A minibinder against a spirochete glycogen-binding domain protein

The starting design is a 70-residue minibinder that lays its first strand alongside a strand of the target, an AMP-activated protein kinase glycogen-binding domain-containing protein from unclassified Spirochaetota. Every structure here, and every gain, loss or lack of change in binding, is a computational estimate.

Target sequence: MKIPMVWLILFLFLISCGDKPVKDNPVPLGNGIVEFTMVSVSCGNIEFVYNPAWAETPPDSVAFAGDINKWALSAEGYIFAHPDDGSYRLTLKLVPGTYKYYYVLNGIPVKDMAQIAGKIMPPPTRYITNGDTVYAVLEVGE

Starting design: MRVTTLRVFITAAGFYVTVVTLDLDPRTGAILGRRVRRAYLPSRRRLRRWLRRNGLPRQARVLMAYLDSQ

Modelled complex:
Amino acid sequence: MKIPMVWLILFLFLISCGDKPVKDNPVPLGNGIVEFTMVSVSCGNIEFVYNPAWAETPPDSVAFAGDINKWALSAEGYIFAHPDDGSYRLTLKLVPGTYKYYYVLNGIPVKDMAQIAGKIMPPPTRYITNGDTVYAVLEVGE
Amino acid sequence: MRVTTLRVFITAAGFYVTVVTLDLDPRTGAILGRRVRRAYLPSRRRLRRWLRRNGLPRQARVLMAYLDSQ
């Protein structure tokens, strides 16, 4: 590994993905060329992160709700820890699969997960609109 | 934590594929490893096979479903 700029490029890639509303994938580039991009994580221990914005009042609680816990808003084992660095973190052991989820802030589900894309890790593979709700989807691979 | 980014340029001439895999320390986010693989694949069958051979069977399924919907 020769150049730390590769790390910065990946970091910028994640920030760019987080700054936009729900976007289509693939992306037409013109001249009949289409770019398909897919971010995924390998199975095992996956750390989910919520980082409040600099000026945001930190929530009293953060939780994970999704198909894995039947969309429960405060299921045991799905409440984020809040370490001293100001982040909220939850490690889930996930088998390969497709996981639909949103975060729950102060007991209230995030209505549009794409609007907080810059505050979360891992980056979701995509976002799905269902009525007025936009939830995240993470593809977990081998 | 291993994060994989699959990027495919779909063209009239076929598929130009880049796969970047990062091994991240889950506590610090530090990059512990990096792997880049690239390929040109002239057909959907070769694209699917290459992705599966390279440990990306789920990603192959998602991409094939998109291509089938075109």
């Amino acid at each position: 590994m020769k150049i730390p700029m590769v790390w910065l490029i990946l970091f910028l890639f994640l920030i760019s993905c987080g700054d936009k509303p729900v976007k289509d994938n693939p992306v037409p580039l013109g001249n009949g060329i289409v770019e398909f991009t897919m971010v995924s994580v390998s199975c095992g221990n996956i750390e989910f992160v919520y980082n409040p914005a600099w000026a945001e009042t930190p929530p009293d609680s953060v939780a994970f709700a999704g198909d894995i816990n039947k969309w429960a808003l405060s299921a045991e084992g799905y409440i984020f820890a809040h370490p001293d660095d100001g982040s909220y973190r939850l490690t889930l052991k996930l088998v390969p699969g497709t996981y639909k989820y949103y975060y729950v802030l102060n007991g209230i589900p995030v209505k549009d997960m794409a609007q907080i894309a810059g505050k979360i890790m891992p980056p979701p593979t995509r976002y799905i609109t269902n009525g007025d709700t936009v939830y995240a989807v993470l593809e977990v691979g081998e | 934590m291993r994060v994989t980014t699959l990027r495919v340029f779909i063209t009239a001439a076929g598929f130009y594929v880049t796969v970047v895999t990062l091994d991240l320390d889950p506590r610090t986010g530090a990059i512990l490893g990096r792997r880049v693989r690239r390929a040109y694949l002239p057909s959907r069958r070769r694209l699917r096979r290459w992705l599966r051979r390279n440990g990306l069977p789920r990603q192959a399924r998602v991409l094939m479903a998109y291509l089938d919907s075109q």

Binder residues R2, T4, L6, V8 and I10 form backbone hydrogen bonds with target S42, S40, M38, F36 and V34, respectively. The binder's second helix covers target F36 and M38 and reaches E139. Each variant is made from the current lead, initially this design.

The first variant combines L6F and Y66R. Binder L6 pairs with the backbone of target M38, and Y66 rests on target P26 and F36. With both in place, the binder is predicted to bind much worse. F6 adds packing on target F36 and M38, while R66 keeps F36 but trades P26 for a hydrogen bond to the D24 backbone. Arginine may cover this nonpolar patch less well than a ring.

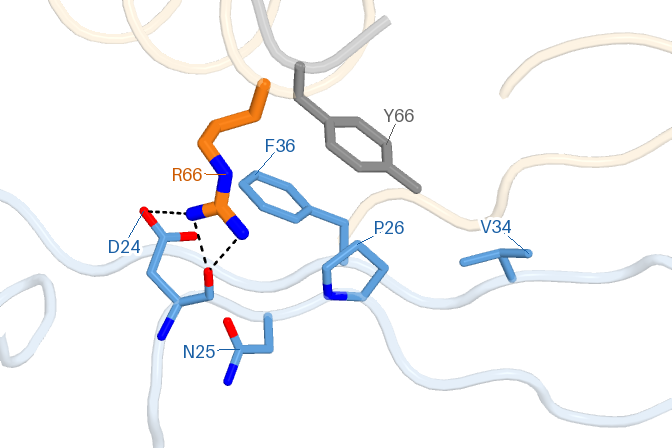
Y66R near target D24, P26 and F36, with the old side chain gray, the new one orange and target residues blue. Dashes in these pictures mark polar contacts in a single prediction; a bond that most other predictions lack is treated as absent in the text.

F9H and L63M alter binder F9, which lies on target L29 and E35, and L63, which touches target F36. Applied to the current lead, they are predicted to disfavor binding strongly. No reliable pose emerges, so any cost from histidine's polarity or methionine's flexibility is conjecture.

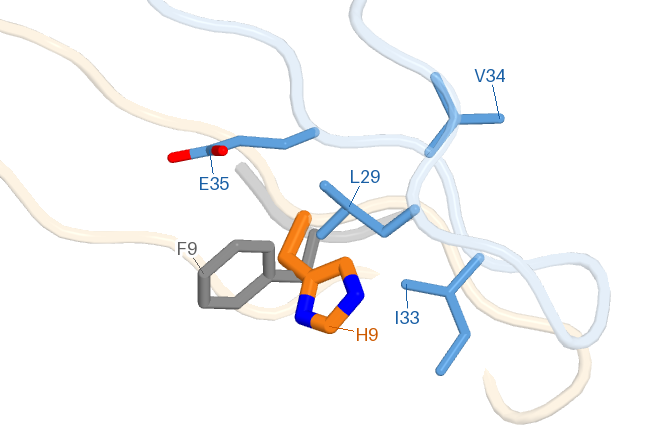
F9H, overlaid on the earlier pose, near target L29, I33 and E35.

R7N and Q59E replace binder R7, salt-bridged to target E35, and Q59, which packs on target M38 and hydrogen-bonds to S40. They leave the binder's predicted hold tighter, and both enter the lead. N7 hydrogen-bonds to target E35 and T37, while E59 keeps the glutamine's contacts and adds packing on S40. A short amide may suit this strand better than a long cation, though either substitution could supply the gain.

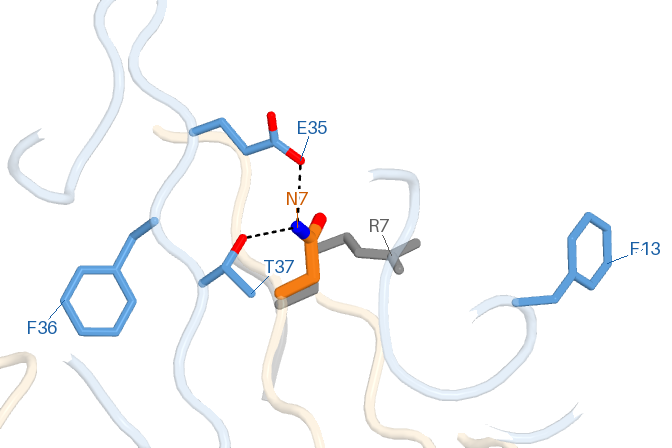
R7N beside target E35 and T37.

R2H, E59I and V62T come together. Binder R2 packs on target S42, E59 on M38 and S40, and V62 on M38 and E139. The variant's predicted effect is to reduce binding sharply. H2 retains only its backbone bond, I59 and T62 touch only target M38, and binder M1 leaves target I46. New packing along the first strand apparently cannot compensate, and isoleucine cannot supply the side-chain hydrogen bond to target S40.

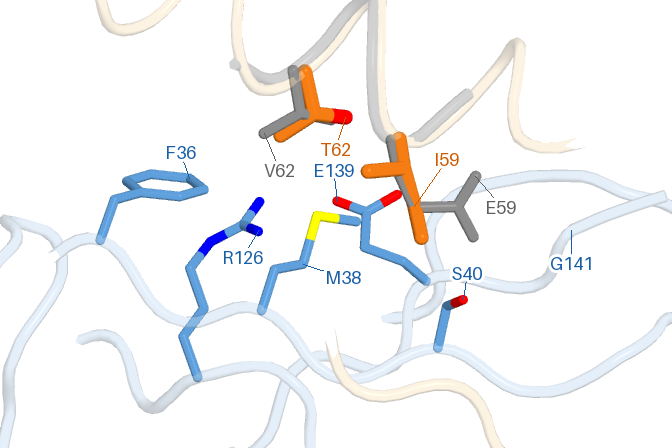
V62T and E59I near target M38, S40 and E139.

R2H is next paired with R27W. Binder R2 leans on target S42, while R27 grazes target E47 and R89. With these substitutions, the binder is expected to bind far worse. The pose shifts, H2 again lacks packing on S42, and W27 finds no lasting partner. Histidine may fit poorly here, although it is not tested alone.

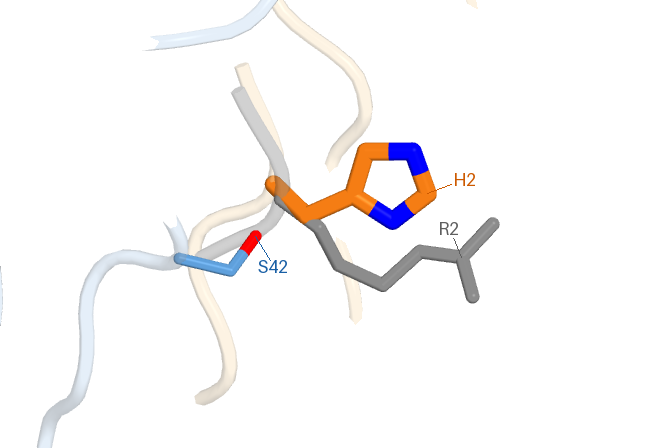
R2H at target S42, with the old binder overlaid on the new pose.

T5R and L24P change binder T5, which brushes target T37, M38 and V39, and L24, which has no persistent contact. Applied to the current lead, they disfavor predicted binding. R5 hydrogen-bonds to the backbone of target G18 and K20, but the pose moves and binder R2 loses its packing on target S42. Proline, lacking an amide hydrogen, may disturb the binder's second strand.

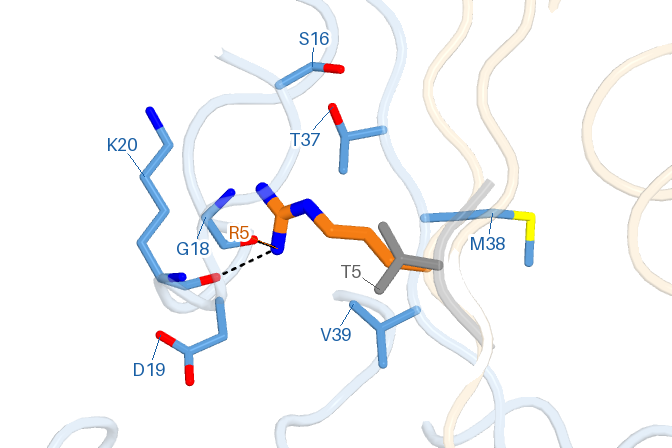
T5R among target G18, K20, T37 and V39.

V20R, A30I and L63I involve binder V20 and A30, neither steadily in contact, and L63, on target F36. They leave the modelled hold much looser. R20 and I30 merely skim target C17 and V6, respectively, and I63 still meets F36. These contacts do not explain the loss.

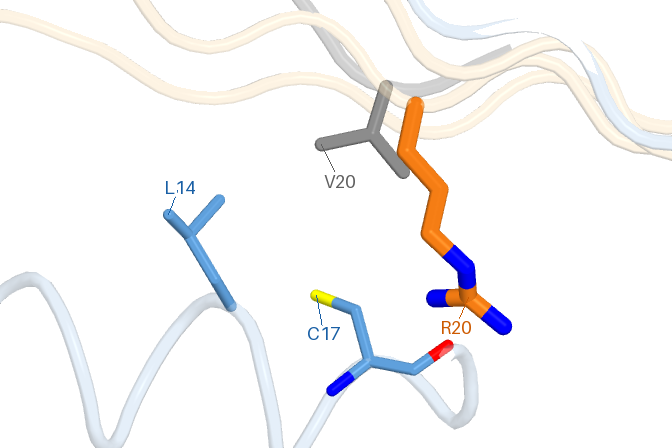
V20R near target L14 and C17.

I10T, R27K and R58K follow. Binder I10 packs on target V34, and R27 lightly touches target E47 and R89. Binder R58 lies on target G97, hydrogen-bonds to T98 and the V140 backbone, and forms a salt bridge with E139. What the variant does to predicted binding is reduce it greatly, with no dependable pose. Threonine offers less nonpolar surface, and lysine fewer hydrogen-bonding directions, so either could contribute.

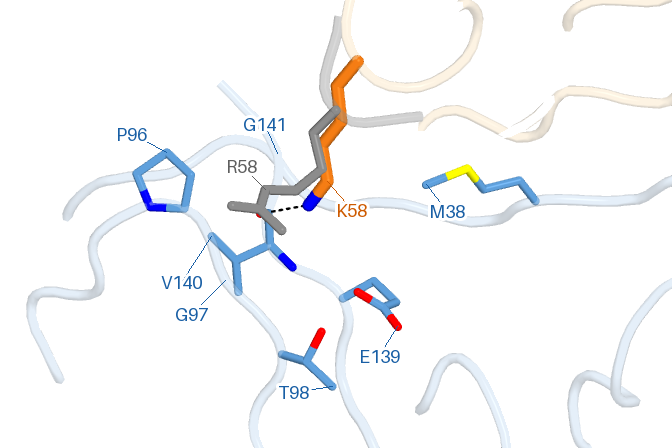
R58K near target G97, T98, E139 and V140.

F9E and L63R put charges where binder F9 meets target L29 and E35, and L63 meets target F36. With them in place, the binder is predicted to bind much worse. Its placement is uncertain, but both sites probably prefer nonpolar groups, and E9 could repel target E35.

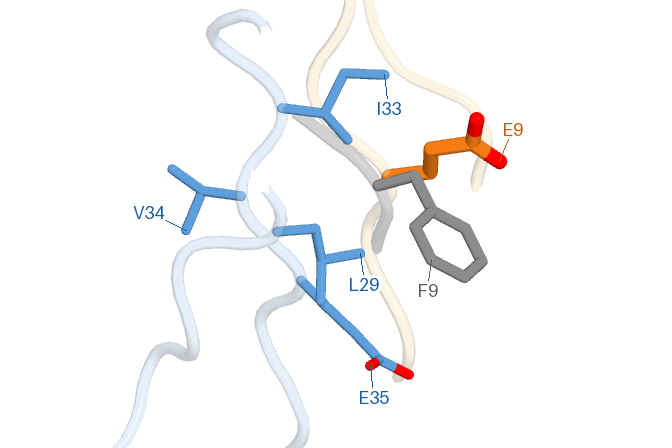
F9E, overlaid on the earlier pose, near target L29 and E35.

L6E and E59F replace binder L6, paired with target M38, and E59, which touches M38 and hydrogen-bonds to S40. Applied to the current lead, they are expected to disfavor binding. In a shifted pose, E6 keeps the backbone bond, and F59 packs on target F36 and M38 but loses S40. Binder V62 also leaves target M38, suggesting a less well seated helix.

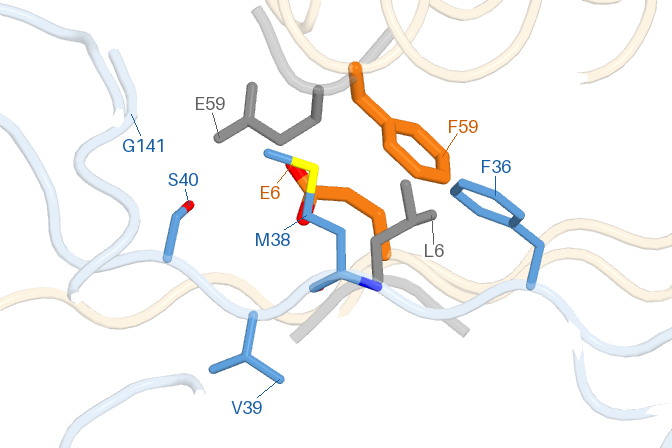
L6E and E59F near target F36, M38 and S40.

R2L and V62E alter binder R2, on target S42, and V62, on target M38 and E139. They leave the predicted hold far looser. L2 packs on target S42 and V95, and E62 forms a salt bridge with target K20, but the pose shifts and binder R58 loses target G97 and T98. A carboxylate introduced near target E139 may displace the helix.

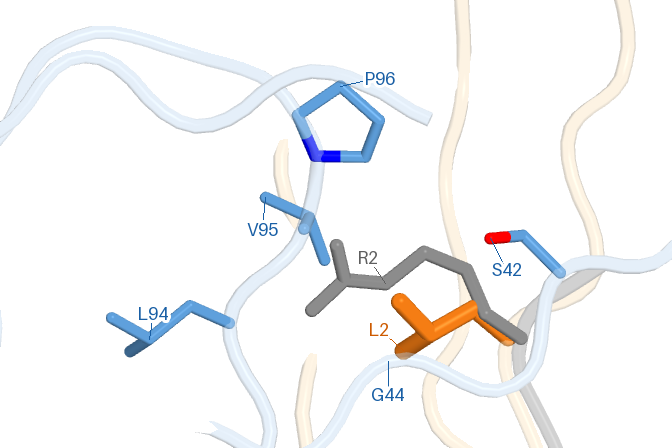
R2L near target S42 and V95, with the old binder overlaid on the new pose.

R2E, N7R and P26E change binder R2, on target S42, N7, bonded to target E35 and T37, and P26, which grazes target E47 and R89. The computed effect is to reduce binding markedly. R7 regains the E35 salt bridge but lacks the T37 bond, E2 keeps only backbone pairing, and E26 has no stable partner. The pose shifts, and binder R58 loses target G97 and T98, so the cost may be spread widely.

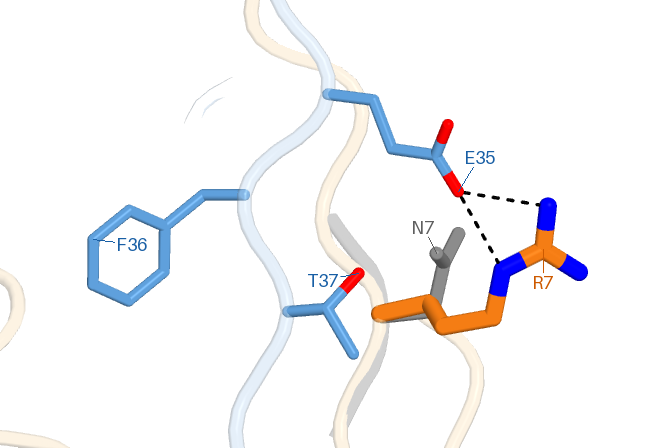
N7R near target E35 and T37, with the old binder overlaid on the new pose.

L22N and P26N replace binder L22, packed on target L14, and P26, at the fringe of target E47 and R89. With both in place, the binder is predicted to bind worse. As the pose moves, N26 packs on target E47 and its backbone bonds to R89, while N22 loses L14. The lost nonpolar contact may outweigh the polar gains.

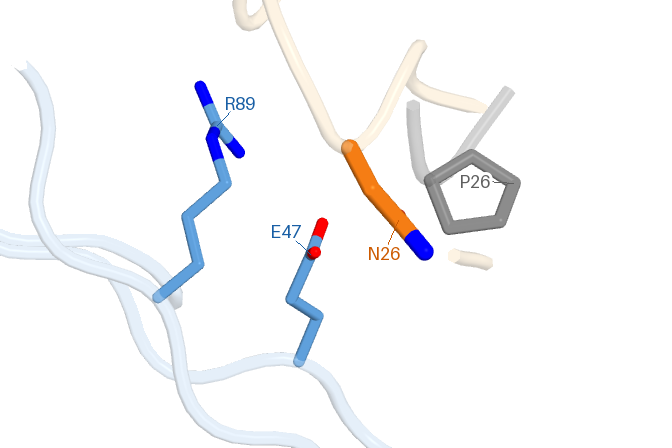
P26N beside target E47 and R89.

L24M and I31D affect binder residues with no sustained target contact. Applied to the current lead, they are predicted to be roughly binding-neutral, and are not kept. M24 reaches target M121 and D31 stays free, suggesting that this peripheral contact adds little.

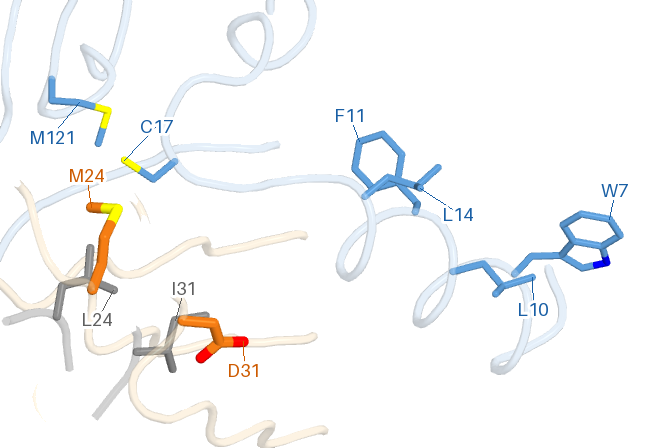
L24M and I31D, with target W7, F11 and M121 among the residues drawn.

V3I and G29N change binder V3, which brushes target V39, S40 and V41, and G29, which brushes target W7. They leave the modelled hold tighter, and both join the lead. I3 extends lightly toward target M121 and P123, and N29 grazes M121. Isoleucine may fill the space better, but such faint contacts explain little.

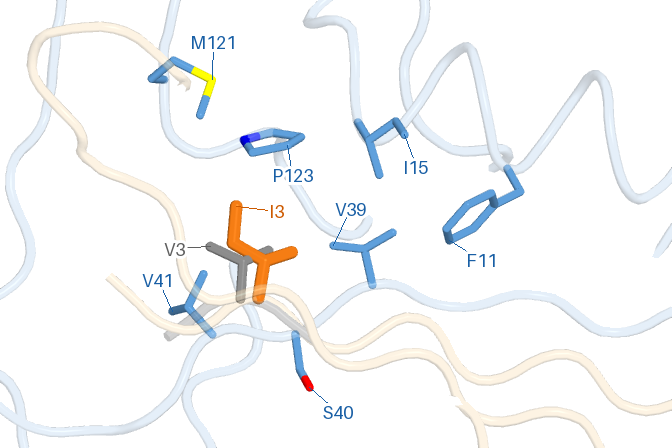
V3I near target V39, V41, M121 and P123.

I10F, P57S and R58H are combined. Binder I10 packs on target V34, P57 touches target E142, and R58 engages target G97, T98, E139 and V140. What the variant does to predicted binding is improve it, and all three are carried forward. F10 covers both target V34 and F36, while S57 loses contact. H58 packs on target G97, E139, V140 and G141, and hydrogen-bonds to E139 and the G97 backbone. The rings may fit more snugly, though their contributions cannot be separated.

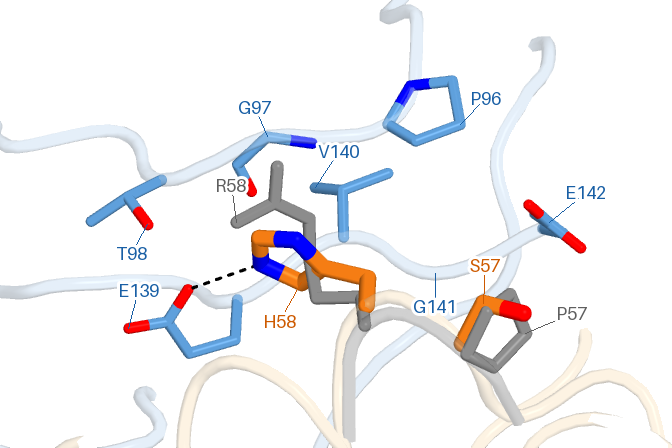
R58H and P57S near target G97, E139, G141 and E142.

N7F and H58V replace binder N7, hydrogen-bonded to target E35 and T37, and H58, bonded to target G97 and E139. With them in place, the binder is expected to bind far worse. No trustworthy pose results, plausibly because neither new side chain can form hydrogen bonds.

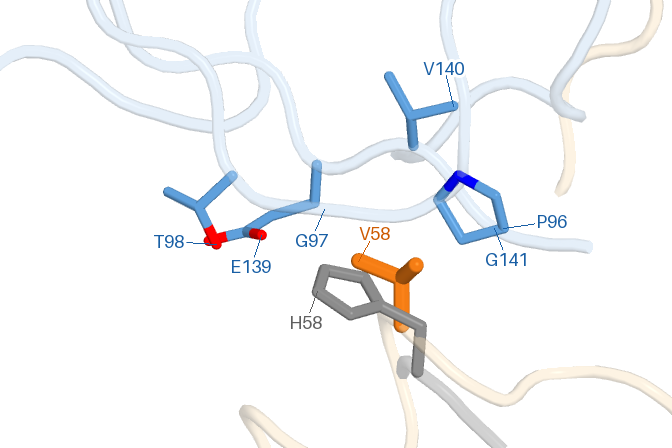
H58V, overlaid on the earlier pose, near target G97 and E139.

R34E and E59W change binder R34, which has no regular contact, and E59, on target M38 and S40. Applied to the current lead, they are predicted to disfavor binding strongly. E34 touches target M5, and W59 keeps a hydrogen bond to target S40 while spreading onto V39 and E139. Binder H58, however, loses its bond to target G97 and its packing on E139 and V140, suggesting that the indole crowds its neighbor.

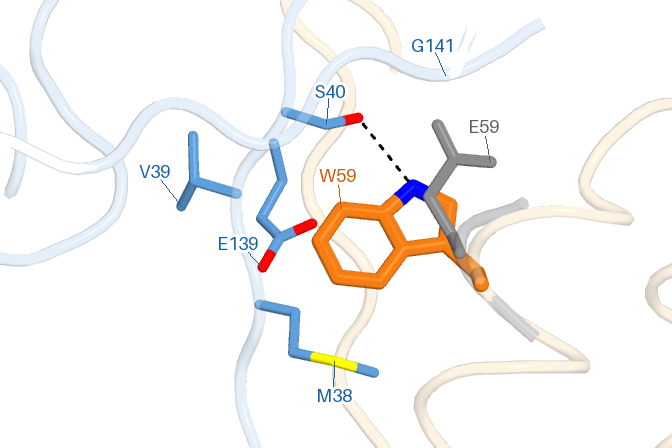
E59W near target M38, S40 and E139.

The best design carries V3I, R7N, I10F, G29N, P57S, R58H and Q59E. It is predicted to bind far better than the start, with a confidently modelled interface.

Final design: MRITTLNVFFTAAGFYVTVVTLDLDPRTNAILGRRVRRAYLPSRRRLRRWLRRNGLSHEARVLMAYLDSQ

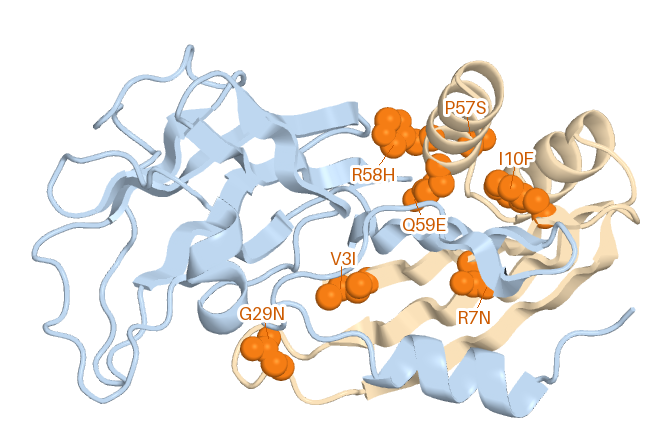
The final complex, with the target pale blue, the binder pale orange and side chains that differ from the start as orange spheres.

The predictions favor a binder whose positions 2, 4, 6, 8 and 10 pair with the target strand from S42 to V34. Around target L29, V34, F36 and M38, they favor nonpolar or aromatic side chains, here binder L6, F9, F10, V62, L63 and Y66. At the polar sites they favor compact hydrogen-bonding groups: binder N7 for target E35 and T37, H58 for G97 and E139, and E59 for S40. Binder R2 is worth retaining, since every variant replacing it fares much worse in the models.

Because substitutions come in groups, these preferences remain inferences. The predictions argue against charges on the nonpolar patch, large hydrophobic side chains at binder position 59, and new peripheral contacts that come at the cost of the helix's seat near target G97 and E139.